Scientist: Our target is a GNAT family N-acetyltransferase from the Vibrio harveyi group, possibly just one domain of it. Residues are numbered sequentially along each chain.
Target: MVFDTRKAESDDYEFLFELKKLAEYEPIKAVFGWDENVQRKIHCDEWADDKPTIIQLDGIRIGSYLVQNHSDHLYFGRFFLLPQCQGMGIGSQVLKSVIQLAREKSE
Starting nanobody: QVQLVESGGGLVQAGDSLRLSCAASGRDYIFKYMGWFRQAPGKERERVASIYGNSDFTDYADSVKGRFTISRDNAKRTLYLQMNTLKPEDTAVYYCAAIDRSGEPYWGQGTQVTVSS

Co-folded model of the target and the binder:
């Protein structure tokens, strides 16, 4: 099983929204209520702020994460996988690749 | 693990202002979803104001629009509610709430706001 990654592009916008909704719908609905228009505005703002990395398996989009270089640390977050792709060790492999990238940048 | 603690409540007269604070303690991280809720005696808890996302998108209940302002200071991990032009109908216990990045909800224990006419 080999996955690859790439920077998100404009045609990933809707995929990323639906991926986030799958992960966040239930807890947000339970506390704040789910308002699709509000969530799309939040998504638009996040998209304008920084583009995440797309995770692909055999050319099929299955997830995303965000890496940001800060002055004194590397931020890793907003990690989402499609439910059917969870529990397959992909999360551990993604984390290892991000850690390796951080080591290469620090030399 | 995370605790949310409200402060700033009290007894005031109609037309007065109050500022509520909600301090987060515990782990160091920023909540993407935060908000203020209130519950008056005999009523269900209702959302008052919400602040979401990295750009601090705000949303308000119709009954408080133009009078209340939600804001936060992420460095201090503190959420605020500025309440202006208070009315007796604003009398309630006010709660702050947040959802962490794993989807776990957190609630404060509440602070009483009483507005007399």
């Amino acid at each position: 099983m080999v996955f690859d990654t790439r920077k998100a592009e404009s045609d990933d916008y809707e995929f990323l929204f639906e991926l986030k909704k799958l992960a966040e719908y239930e807890p947000i609905k339970a506390v704040f209520g789910w308002d699709e228009n509000v969530q799309r505005k939040i998504h638009c703002d996040e998209w304008a702020d920084d583009k995440p990395t797309i995770i692909q398996l055999d050319g099929i989009r299955i997830g995303s994460y965000l890496v940001q270089n800060h002055s004194d640390h590397l931020y890793f977050g907003r990690f989402f996988l499609l439910p059917q792709c969870q529990g397959m060790g992909i999360g551990s492999q993604v984390l290892k690749s991000v850690i390796q990238l951080a080591r290469e940048k620090s030399e | 693990q995370v605790q949310l603690v409200e402060s700033g409540g009290g007894l005031v007269q109609a037309g007065d202002s109050l500022r509520l604070s909600c301090a987060a303690s515990g782990r160091d991280y920023i909540f993407k979803y935060m908000g203020w809720f209130r519950q008056a005696p005999g009523k269900e808890r209702e959302r008052v104001a919400s602040i979401y996302g990295n750009s601090d998108f705000t949303d308000y209940a119709d009954s408080v629009k133009g009078r209340f302002t939600i804001s936060r200071d992420n460095a201090k991990r503190t959420l605020y509610l500025q309440m202006n032009t208070l009315k007796p109908e604003d009398t309630a216990v006010y709660y702050c709430a947040a959802i962490d990045r794993s989807g776990e909800p957190y609630w404060g224990q509440g602070t009483q706001v009483t507005v007399s006419s």
Nobody has made or tested any of these binders; the structures and the effects on binding are all computed predictions. The first step pairs M34R in CDR1 with P105A in CDR3. In the binder, M34 only grazes the target's F32, and P105 only grazes the target's V31. Rate the pair: helps, hurts, or neutral?

Colleague: Hurts, by prediction, so the start remains the best design so far. R34 and A105 touch the target as lightly as before, but binder K32 loses its salt bridge to target E46 and Y52 stops packing on target F32. S50 does gain packing there. Perhaps the large, charged R34 disturbs its surroundings, though the pair can't be separated.

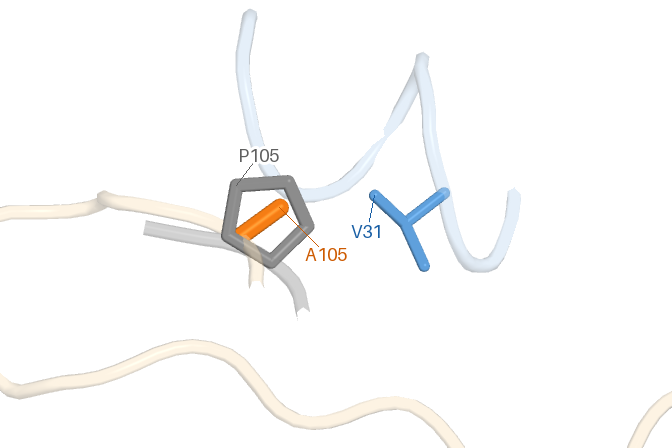
Close-up of P105A near target V31, with the old side chain in gray, the new one in orange and the target's residues in blue. Only one of the repeated predictions is pictured each time, with dashes for its possible hydrogen bonds; the discussion ignores those that don't recur across predictions.

Scientist: Next come Y33I in CDR1, with I99T and R101S in CDR3. Y33 hydrogen-bonds to target E24 and Q39 and packs on I28 and F32. I99 packs on target P27, I28, V31 and F32, while R101 has no steady contact. Would this be a step backward for the binder?

Colleague: Yes, predicted binding worsens a great deal, and the changes are dropped. The model settles on no reliable pose, so there are no new contacts to read. T99 is more polar than I99 and may suit that hydrophobic patch poorly, but three changes came together and none can be singled out.

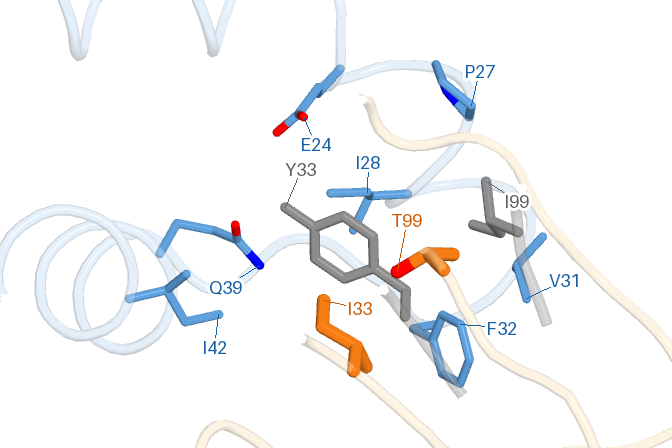
Close-up of Y33I and I99T, with target residues E24, P27, I28, V31, F32, Q39 and I42.

Scientist: Now S55Q in CDR2 with I99F in CDR3. S55 hydrogen-bonds to target D45, and I99 is the residue packed against P27, I28, V31 and F32. Does the pair strengthen the binding of the binder to the target?

Colleague: No, binding is expected to get much weaker, and the best design so far is unchanged. Again the new contacts can't be trusted. F99 is still hydrophobic, so lost greasiness isn't the issue; its larger ring may not fit where I99 sat. S55Q could share the blame.

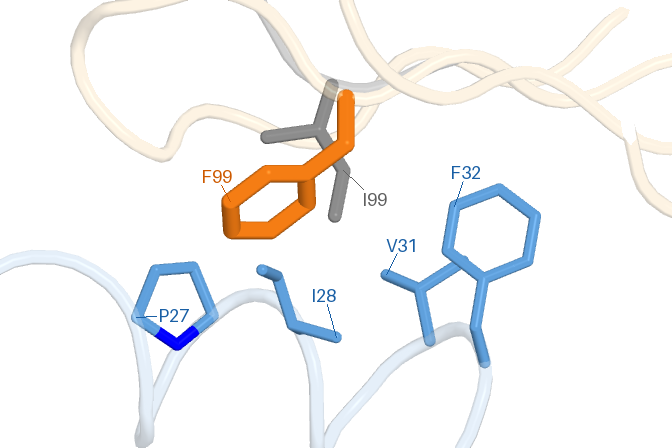
Close-up of I99F, laid onto the earlier design's pose, with target residues P27, I28, V31 and F32.

Scientist: The next step is G35M in CDR1 and Y52R in CDR2. G35 just brushes target F32; Y52 packs on target F32, V38 and I42. Do these changes improve complementarity at the interface with the target?

Colleague: No, binding worsens sharply in the prediction, and both are discarded. The pose is too uncertain to show what M35 and R52 would touch. A likely problem is R52, which brings a positive charge to a spot lined by hydrophobic side chains, but M35 is also much bulkier than glycine.

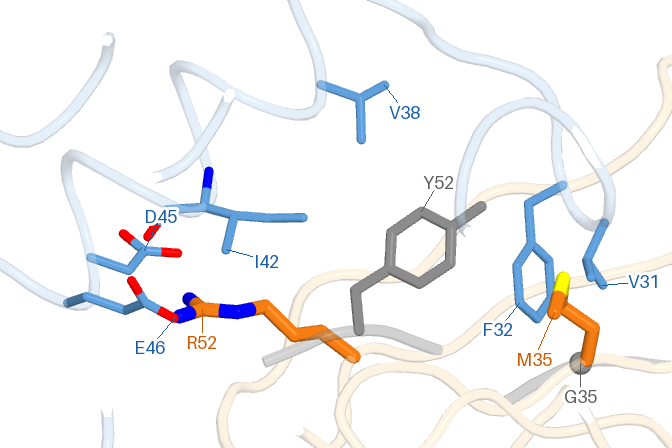
Close-up of Y52R and G35M, laid onto the earlier design's pose, with target residues V31, F32, V38, I42, D45 and E46.

Scientist: Then K32Y in CDR1, F57M in CDR2 and A97F in CDR3. K32 forms salt bridges with target E24 and E46 but lies close to the like-charged K20 and R78. F57 packs on target V38 and K41, and A97 makes slight contact with V31 and F32. Is this a gain-of-affinity combination?

Colleague: No, it is predicted to reduce affinity by a large margin, so the starting design still leads. There is no dependable pose to compare. One suspect is A97F, which swaps a very small side chain for a large ring close to the target, but the three changes can't be told apart.

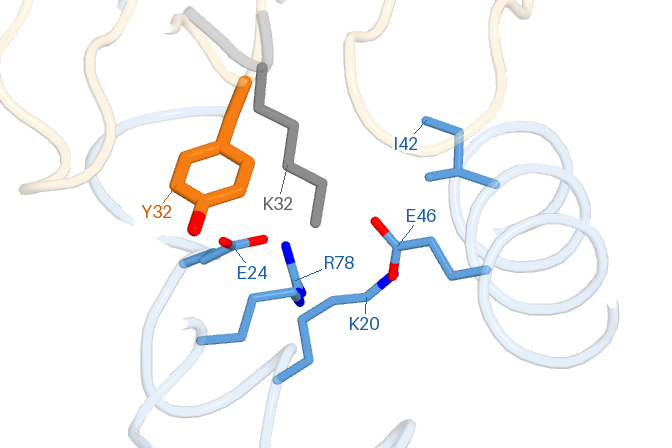
Close-up of K32Y, laid onto the earlier design's pose, with target residues K20, E24, I42, E46 and R78.

Scientist: Y52R returns, this time with I99L. As before, Y52 packs on target F32, V38 and I42, and I99 on P27, I28, V31 and F32. Rate the pair: helps, hurts, or neutral?

Colleague: Hurts badly, according to the prediction, and neither change is kept. The new interface can't be read with confidence. I99L is a mild swap between hydrophobic side chains of equal size, so the charge of R52 among hydrophobic target residues is the likelier trouble. That remains an inference, since no step tests Y52R alone.

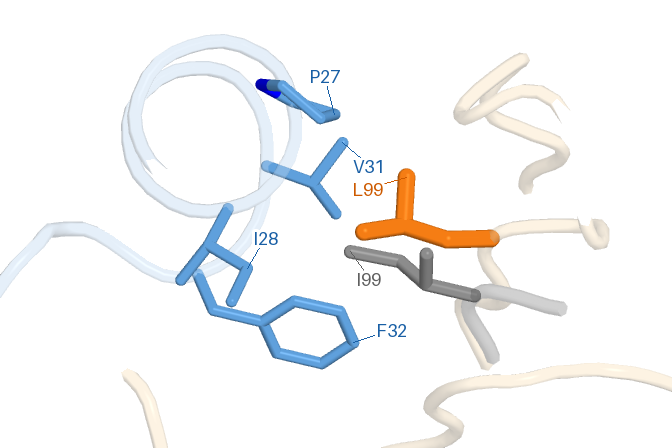
Close-up of I99L, with target residues P27, I28, V31 and F32.

Scientist: Two CDR2 changes now, S50M and F57W. S50 touches target F32 only lightly, and F57 packs on target V38 and K41. Would they be a step backward for this binder?

Colleague: Yes, binding is predicted to worsen, though less drastically than in the step before. The best design so far stands. The modelled contacts are unreliable here too. Both new side chains are larger than the old ones, so crowding is a reasonable guess.

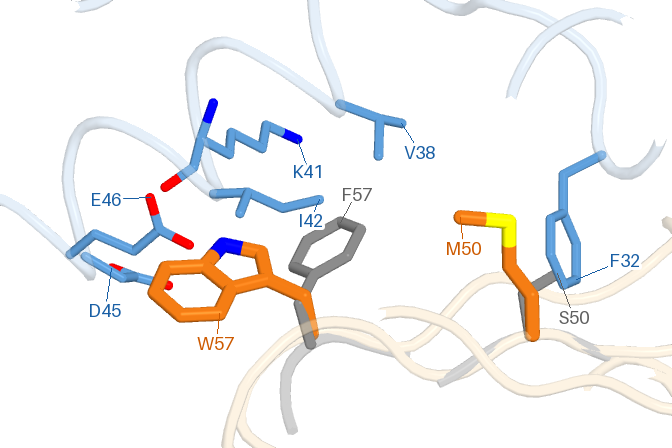
Close-up of F57W and S50M, laid onto the earlier design's pose, with target residues F32, V38, K41, I42, D45 and E46.

Scientist: Next, F57Y in CDR2 with G103D in CDR3. F57 has the same packing on target V38 and K41, while G103 only skims target P27. Does this pair strengthen the binding of the binder to the target?

Colleague: No, predicted binding stays about the same, so the pair isn't adopted. Y57 keeps its old contacts and adds target I42. D103 packs on P27 but sits near target E24, also negative, and that repulsion may offset the gain. Elsewhere, S50 picks up F32 as Y52 loses it, and K32 loses its salt bridge to E46.

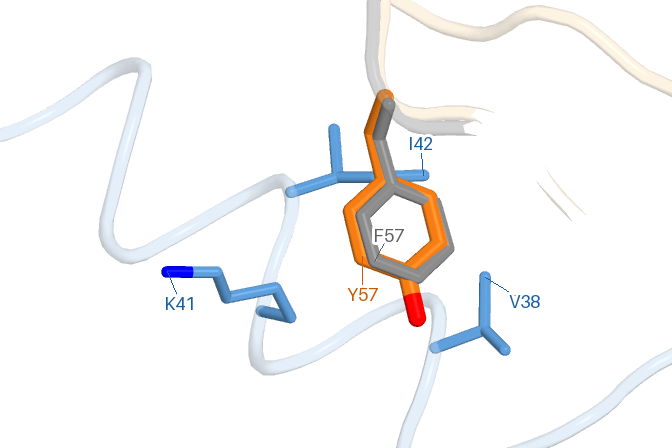
Close-up of F57Y, with target residues V38, K41 and I42.

Scientist: Here are Y33F, Y52Q and S55K together. Y33 hydrogen-bonds to target E24 and Q39 and packs on I28 and F32; Y52 packs on F32, V38 and I42; S55 hydrogen-bonds to D45. Do they improve complementarity at the interface with the target?

Colleague: No, binding is essentially unchanged in the prediction, and the start keeps its place. F33 holds the packing but loses the hydrogen bonds. Q52 hydrogen-bonds to target Q39 and still packs on I42, and K55 packs on the oppositely charged D45. R101 also hydrogen-bonds to the backbone of target F76, and S50 packs on F32. The gains probably balance the losses.

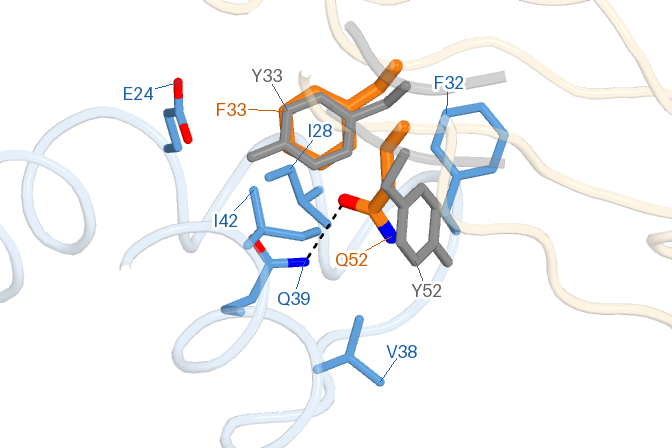
Close-up of Y33F and Y52Q, with target residues E24, I28, F32, V38, Q39 and I42.

Scientist: What about Y33W with S50P? Y33 has the contacts just described, to target E24, Q39, I28 and F32, and S50 lightly touches F32. Is this a gain-of-affinity pair?

Colleague: No, affinity is predicted to fall steeply, and the pair is rejected. No trustworthy pose emerges. W33 is bulkier than tyrosine and may not fit the same space, but S50P could be just as responsible.

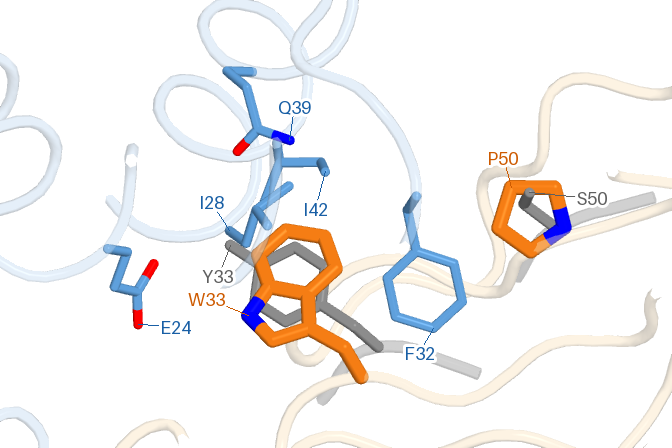
Close-up of Y33W and S50P, with target residues E24, I28, F32, Q39 and I42.

Scientist: Now Y33F and S55K again, but with Y52 left alone. Y33 bonds to target E24 and Q39 and packs on I28 and F32, and S55 bonds to D45. Rate this pair: helps, hurts, or neutral?

Colleague: Hurts, and by a lot, in the prediction; the best design so far doesn't move. With Y52Q alongside, the same two changes came out about even. That suggests Q52 compensates for something, but without a confident pose the contacts can't say what.

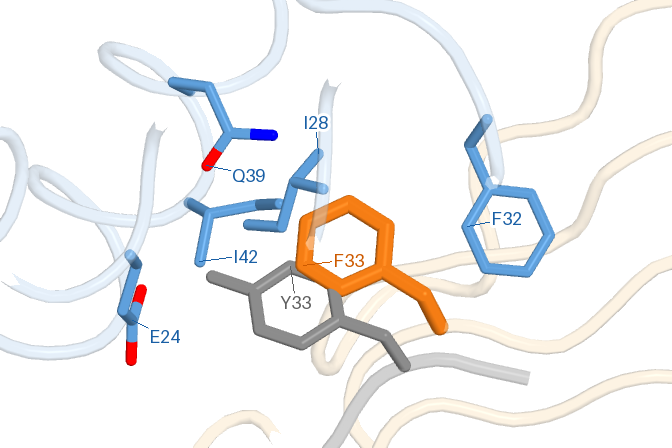
Close-up of Y33F, with target residues E24, I28, F32, Q39 and I42.

Scientist: A single change this time, F57V in CDR2. F57 packs on target V38 and K41. Would it be a step backward for this binder?

Colleague: No, a step forward, by prediction, and F57V is carried into the new best design so far. V57 gives up V38, keeps K41 and gains I42, while S50 now packs on target F32. With nothing else changed, the credit belongs to F57V. A smaller hydrophobic side chain probably fits better here.

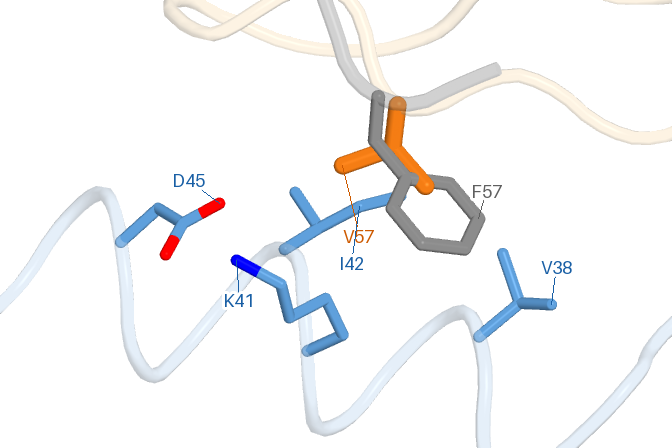
Close-up of F57V, with target residues V38, K41, I42 and D45.

Scientist: On top of V57 come S55T in CDR2 and G103Y in CDR3. S55 hydrogen-bonds to target D45 and packs on it; G103 barely reaches P27. Does the pair strengthen the binding of the binder to the target?

Colleague: Yes, it is predicted to strengthen binding, and both changes are kept. T55 preserves the contacts with D45. Y103 packs on target E24 and P27 and hydrogen-bonds to E24. Glycine has no side chain to offer such contacts, so Y103 plausibly contributes, though the pair was never split.

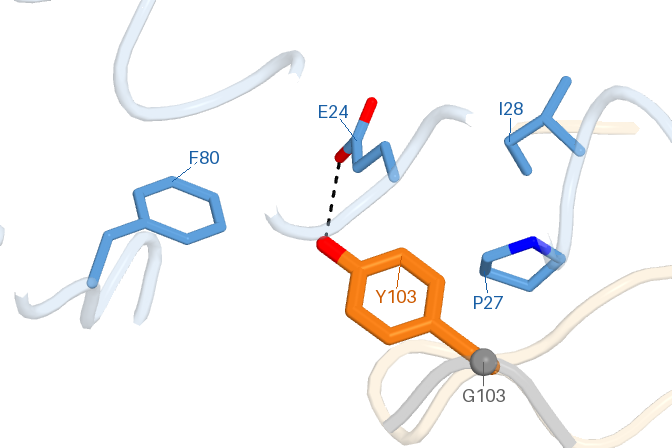
Close-up of G103Y, with target residues E24, P27, I28 and F80.

Scientist: The next step changes three residues: Y52D, T55R and Y103A. Y52 packs on target F32, V38 and I42, T55 holds D45, and Y103 bonds to E24 and packs on E24 and P27. Do these improve complementarity at the interface with the target?

Colleague: No, binding is predicted to worsen severely, and all three are dropped. The model offers no firm pose. D52 would place a charge among hydrophobic target residues, and A103 is too small to replace the tyrosine's contacts. Either could matter, but the step doesn't separate them.

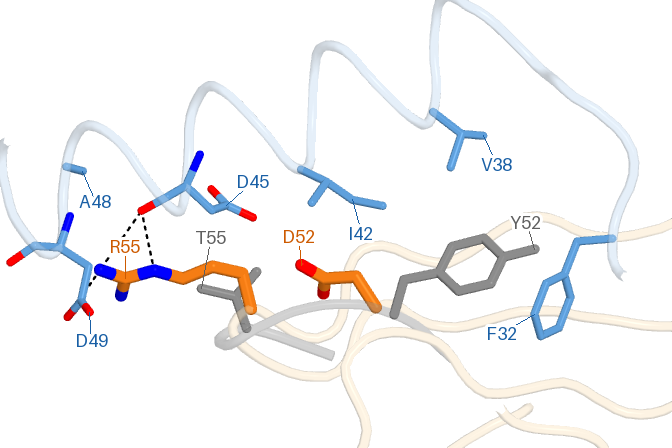
Close-up of Y52D and T55R, with target residues F32, V38, I42, D45, A48 and D49.

Scientist: Another single change: I99K in CDR3. I99 now packs on target I28, V31 and F32. Is it a gain-of-affinity substitution?

Colleague: No, it is expected to reduce affinity, and I99 stays. K99 makes only faint contact with target P27 and F32. Y33 and Y103 both lose their hydrogen bonds to E24, and Y33 stops packing on it, although P105 gains packing on V31. A charged side chain probably suits this hydrophobic patch poorly.

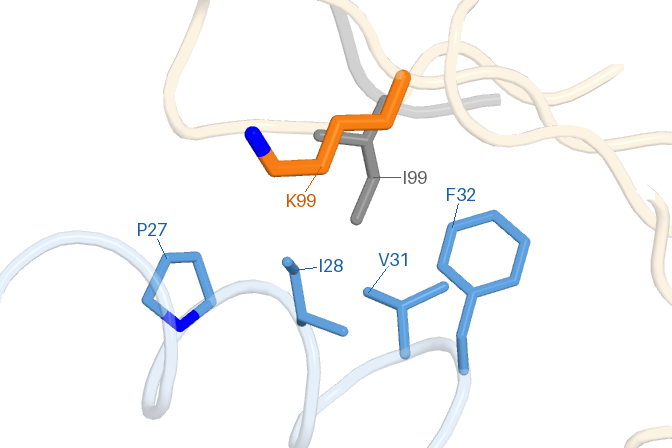
Close-up of I99K, with target residues P27, I28, V31 and F32.

Scientist: Then Y33G with R101I. Y33 hydrogen-bonds to target E24 and Q39 and packs on E24, I28 and F32; R101 just touches F76. Rate the pair: helps, hurts, or neutral?

Colleague: Hurts, by prediction, and the best design so far is retained. G33 merely brushes target F32, and I101 has no steady contact. T55 also loses its hydrogen bond to D45, and W107 its packing on V31. Losing the whole side chain at 33 is a likely cause, but R101I came with it.

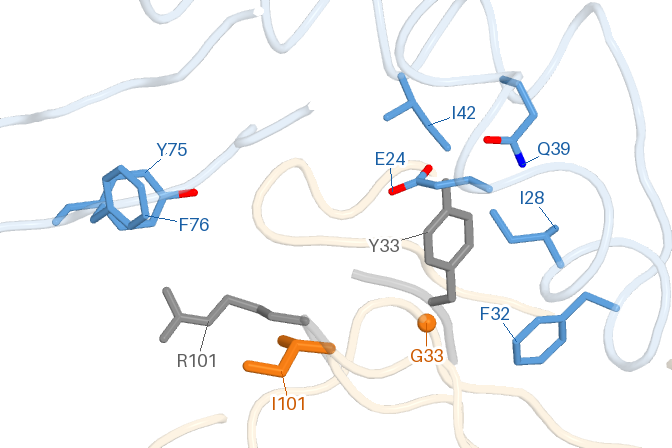
Close-up of Y33G and R101I, with target residues E24, I28, F32, Q39, Y75 and F76, plus I42.

Scientist: Now Y33V, N54G and I99L. Y33 has those same contacts with target E24, Q39, I28 and F32. N54, in CDR2, lightly touches D45, E46 and D49, and I99 packs on I28, V31 and F32. Would this be a step backward for the binder?

Colleague: No, a step forward in the prediction, and all three changes are carried on. L99 keeps the packing of I99. V33 packs only on target F32, and G54 has no steady contact. Y52 gains a hydrogen bond to Q39 but loses F32, and T55 loses its hydrogen bond to D45. These contacts don't explain the improvement, and no one change can claim it.

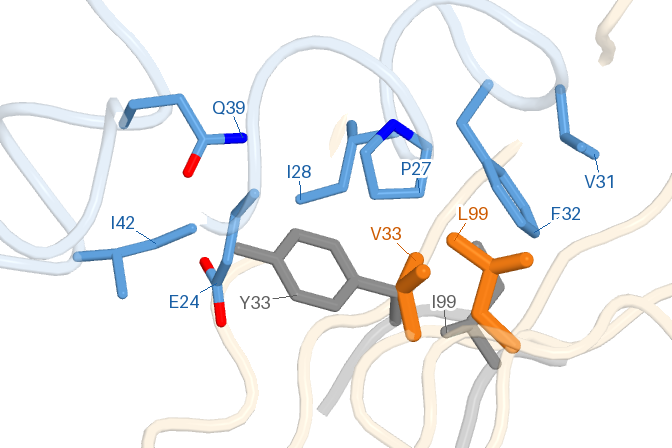
Close-up of I99L and Y33V, with target residues E24, P27, I28, V31, F32, Q39 and I42.

Scientist: Next, K32L in CDR1 with G53I in CDR2. K32 forms a salt bridge with target E24, and G53 has no steady contact. Does the pair strengthen the binding of the binder to the target?

Colleague: Yes, binding is predicted to strengthen, and this becomes the best design so far. L32 trades the salt bridge for packing on target E24 and I28, and S50 regains packing on F32, while L99 loses V31. I53 still has no steady contact. Hydrophobic L32 probably suits I28, but G53I can't be ruled out as a contributor.

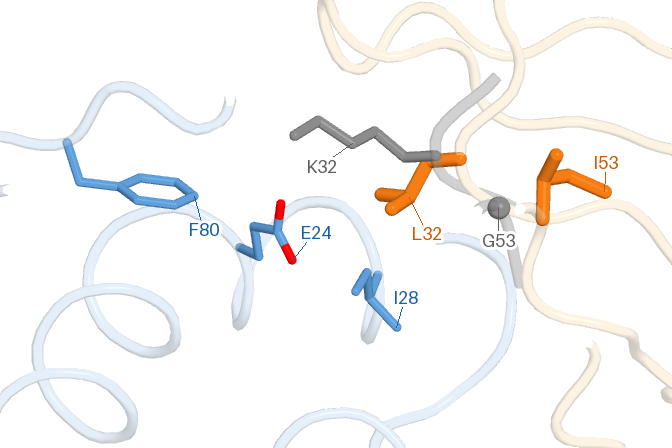
Close-up of K32L and G53I, with target residues E24, I28 and F80.

Scientist: And V57I with S102A? V57 packs on target K41 and I42, and S102 in CDR3 has no steady contact. Do they improve complementarity at the interface with the target?

Colleague: No, predicted binding is about the same, so neither is adopted. I57 keeps both contacts and adds target D45, while A102 still touches nothing steadily. R101 now lies close to target R78, and that like-charge repulsion may cancel the small gain.

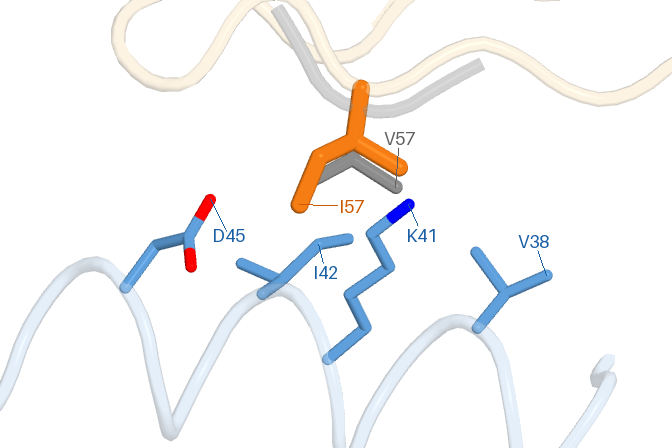
Close-up of V57I, with target residues V38, K41, I42 and D45.

Scientist: So which design ends up on top?

Colleague: The one from the step with K32L and G53I. It also carries Y33V, N54G, S55T, F57V, I99L and G103Y, and it is predicted to bind far better than the start.
Final design: QVQLVESGGGLVQAGDSLRLSCAASGRDYIFLVMGWFRQAPGKERERVASIYIGTDVTDYADSVKGRFTISRDNAKRTLYLQMNTLKPEDTAVYYCAALDRSYEPYWGQGTQVTVSS

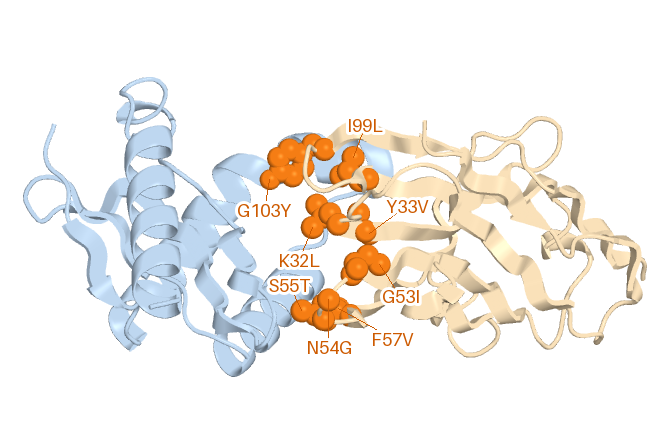
The whole final complex, with the target in pale blue, the binder in pale orange, and the side chains that differ from the start as orange spheres.

Scientist: What does this target want from a binder, then?

Colleague: The predictions favor a mostly hydrophobic surface with a few polar contacts at its edge. At the center is target F32, met by binder V33, F37, S50 and L99, with R47 hydrogen-bonding to its backbone. F37 and W107 pack on V31.

Position 99 wants a medium-sized hydrophobic side chain. Isoleucine and leucine both appear in improved designs, and lysine alone hurts. Threonine and phenylalanine did badly too, but in company. Position 57 has the clearest lesson: valine beats phenylalanine on its own. Isoleucine looks equivalent, while methionine and tryptophan appear only in losing combinations.

Position 52 should keep its tyrosine, which packs on V38 and I42 and bonds to Q39. Every step with a charge there did far worse, always with other changes present; glutamine was tolerated in one combination.

The evidence is softer elsewhere. Leucine at 32 and valine at 33 arrived in winning combinations, as did tyrosine at 103, which reaches E24 and P27. Threonine at 55 stays against D45. Position 50 is best left small, since methionine and proline appeared only in losing pairs.

Scientist: And what should be avoided?

Colleague: Charges facing the hydrophobic patch, above all at 99 and probably at 52. Bulk is also risky where a small residue sits close to the target, as at 35, 50 and 97, though none of those was tested alone. And a lost hydrogen bond or salt bridge isn't proof of a worse binder: the best design gave up those of Y33 and K32, and is still predicted to bind better.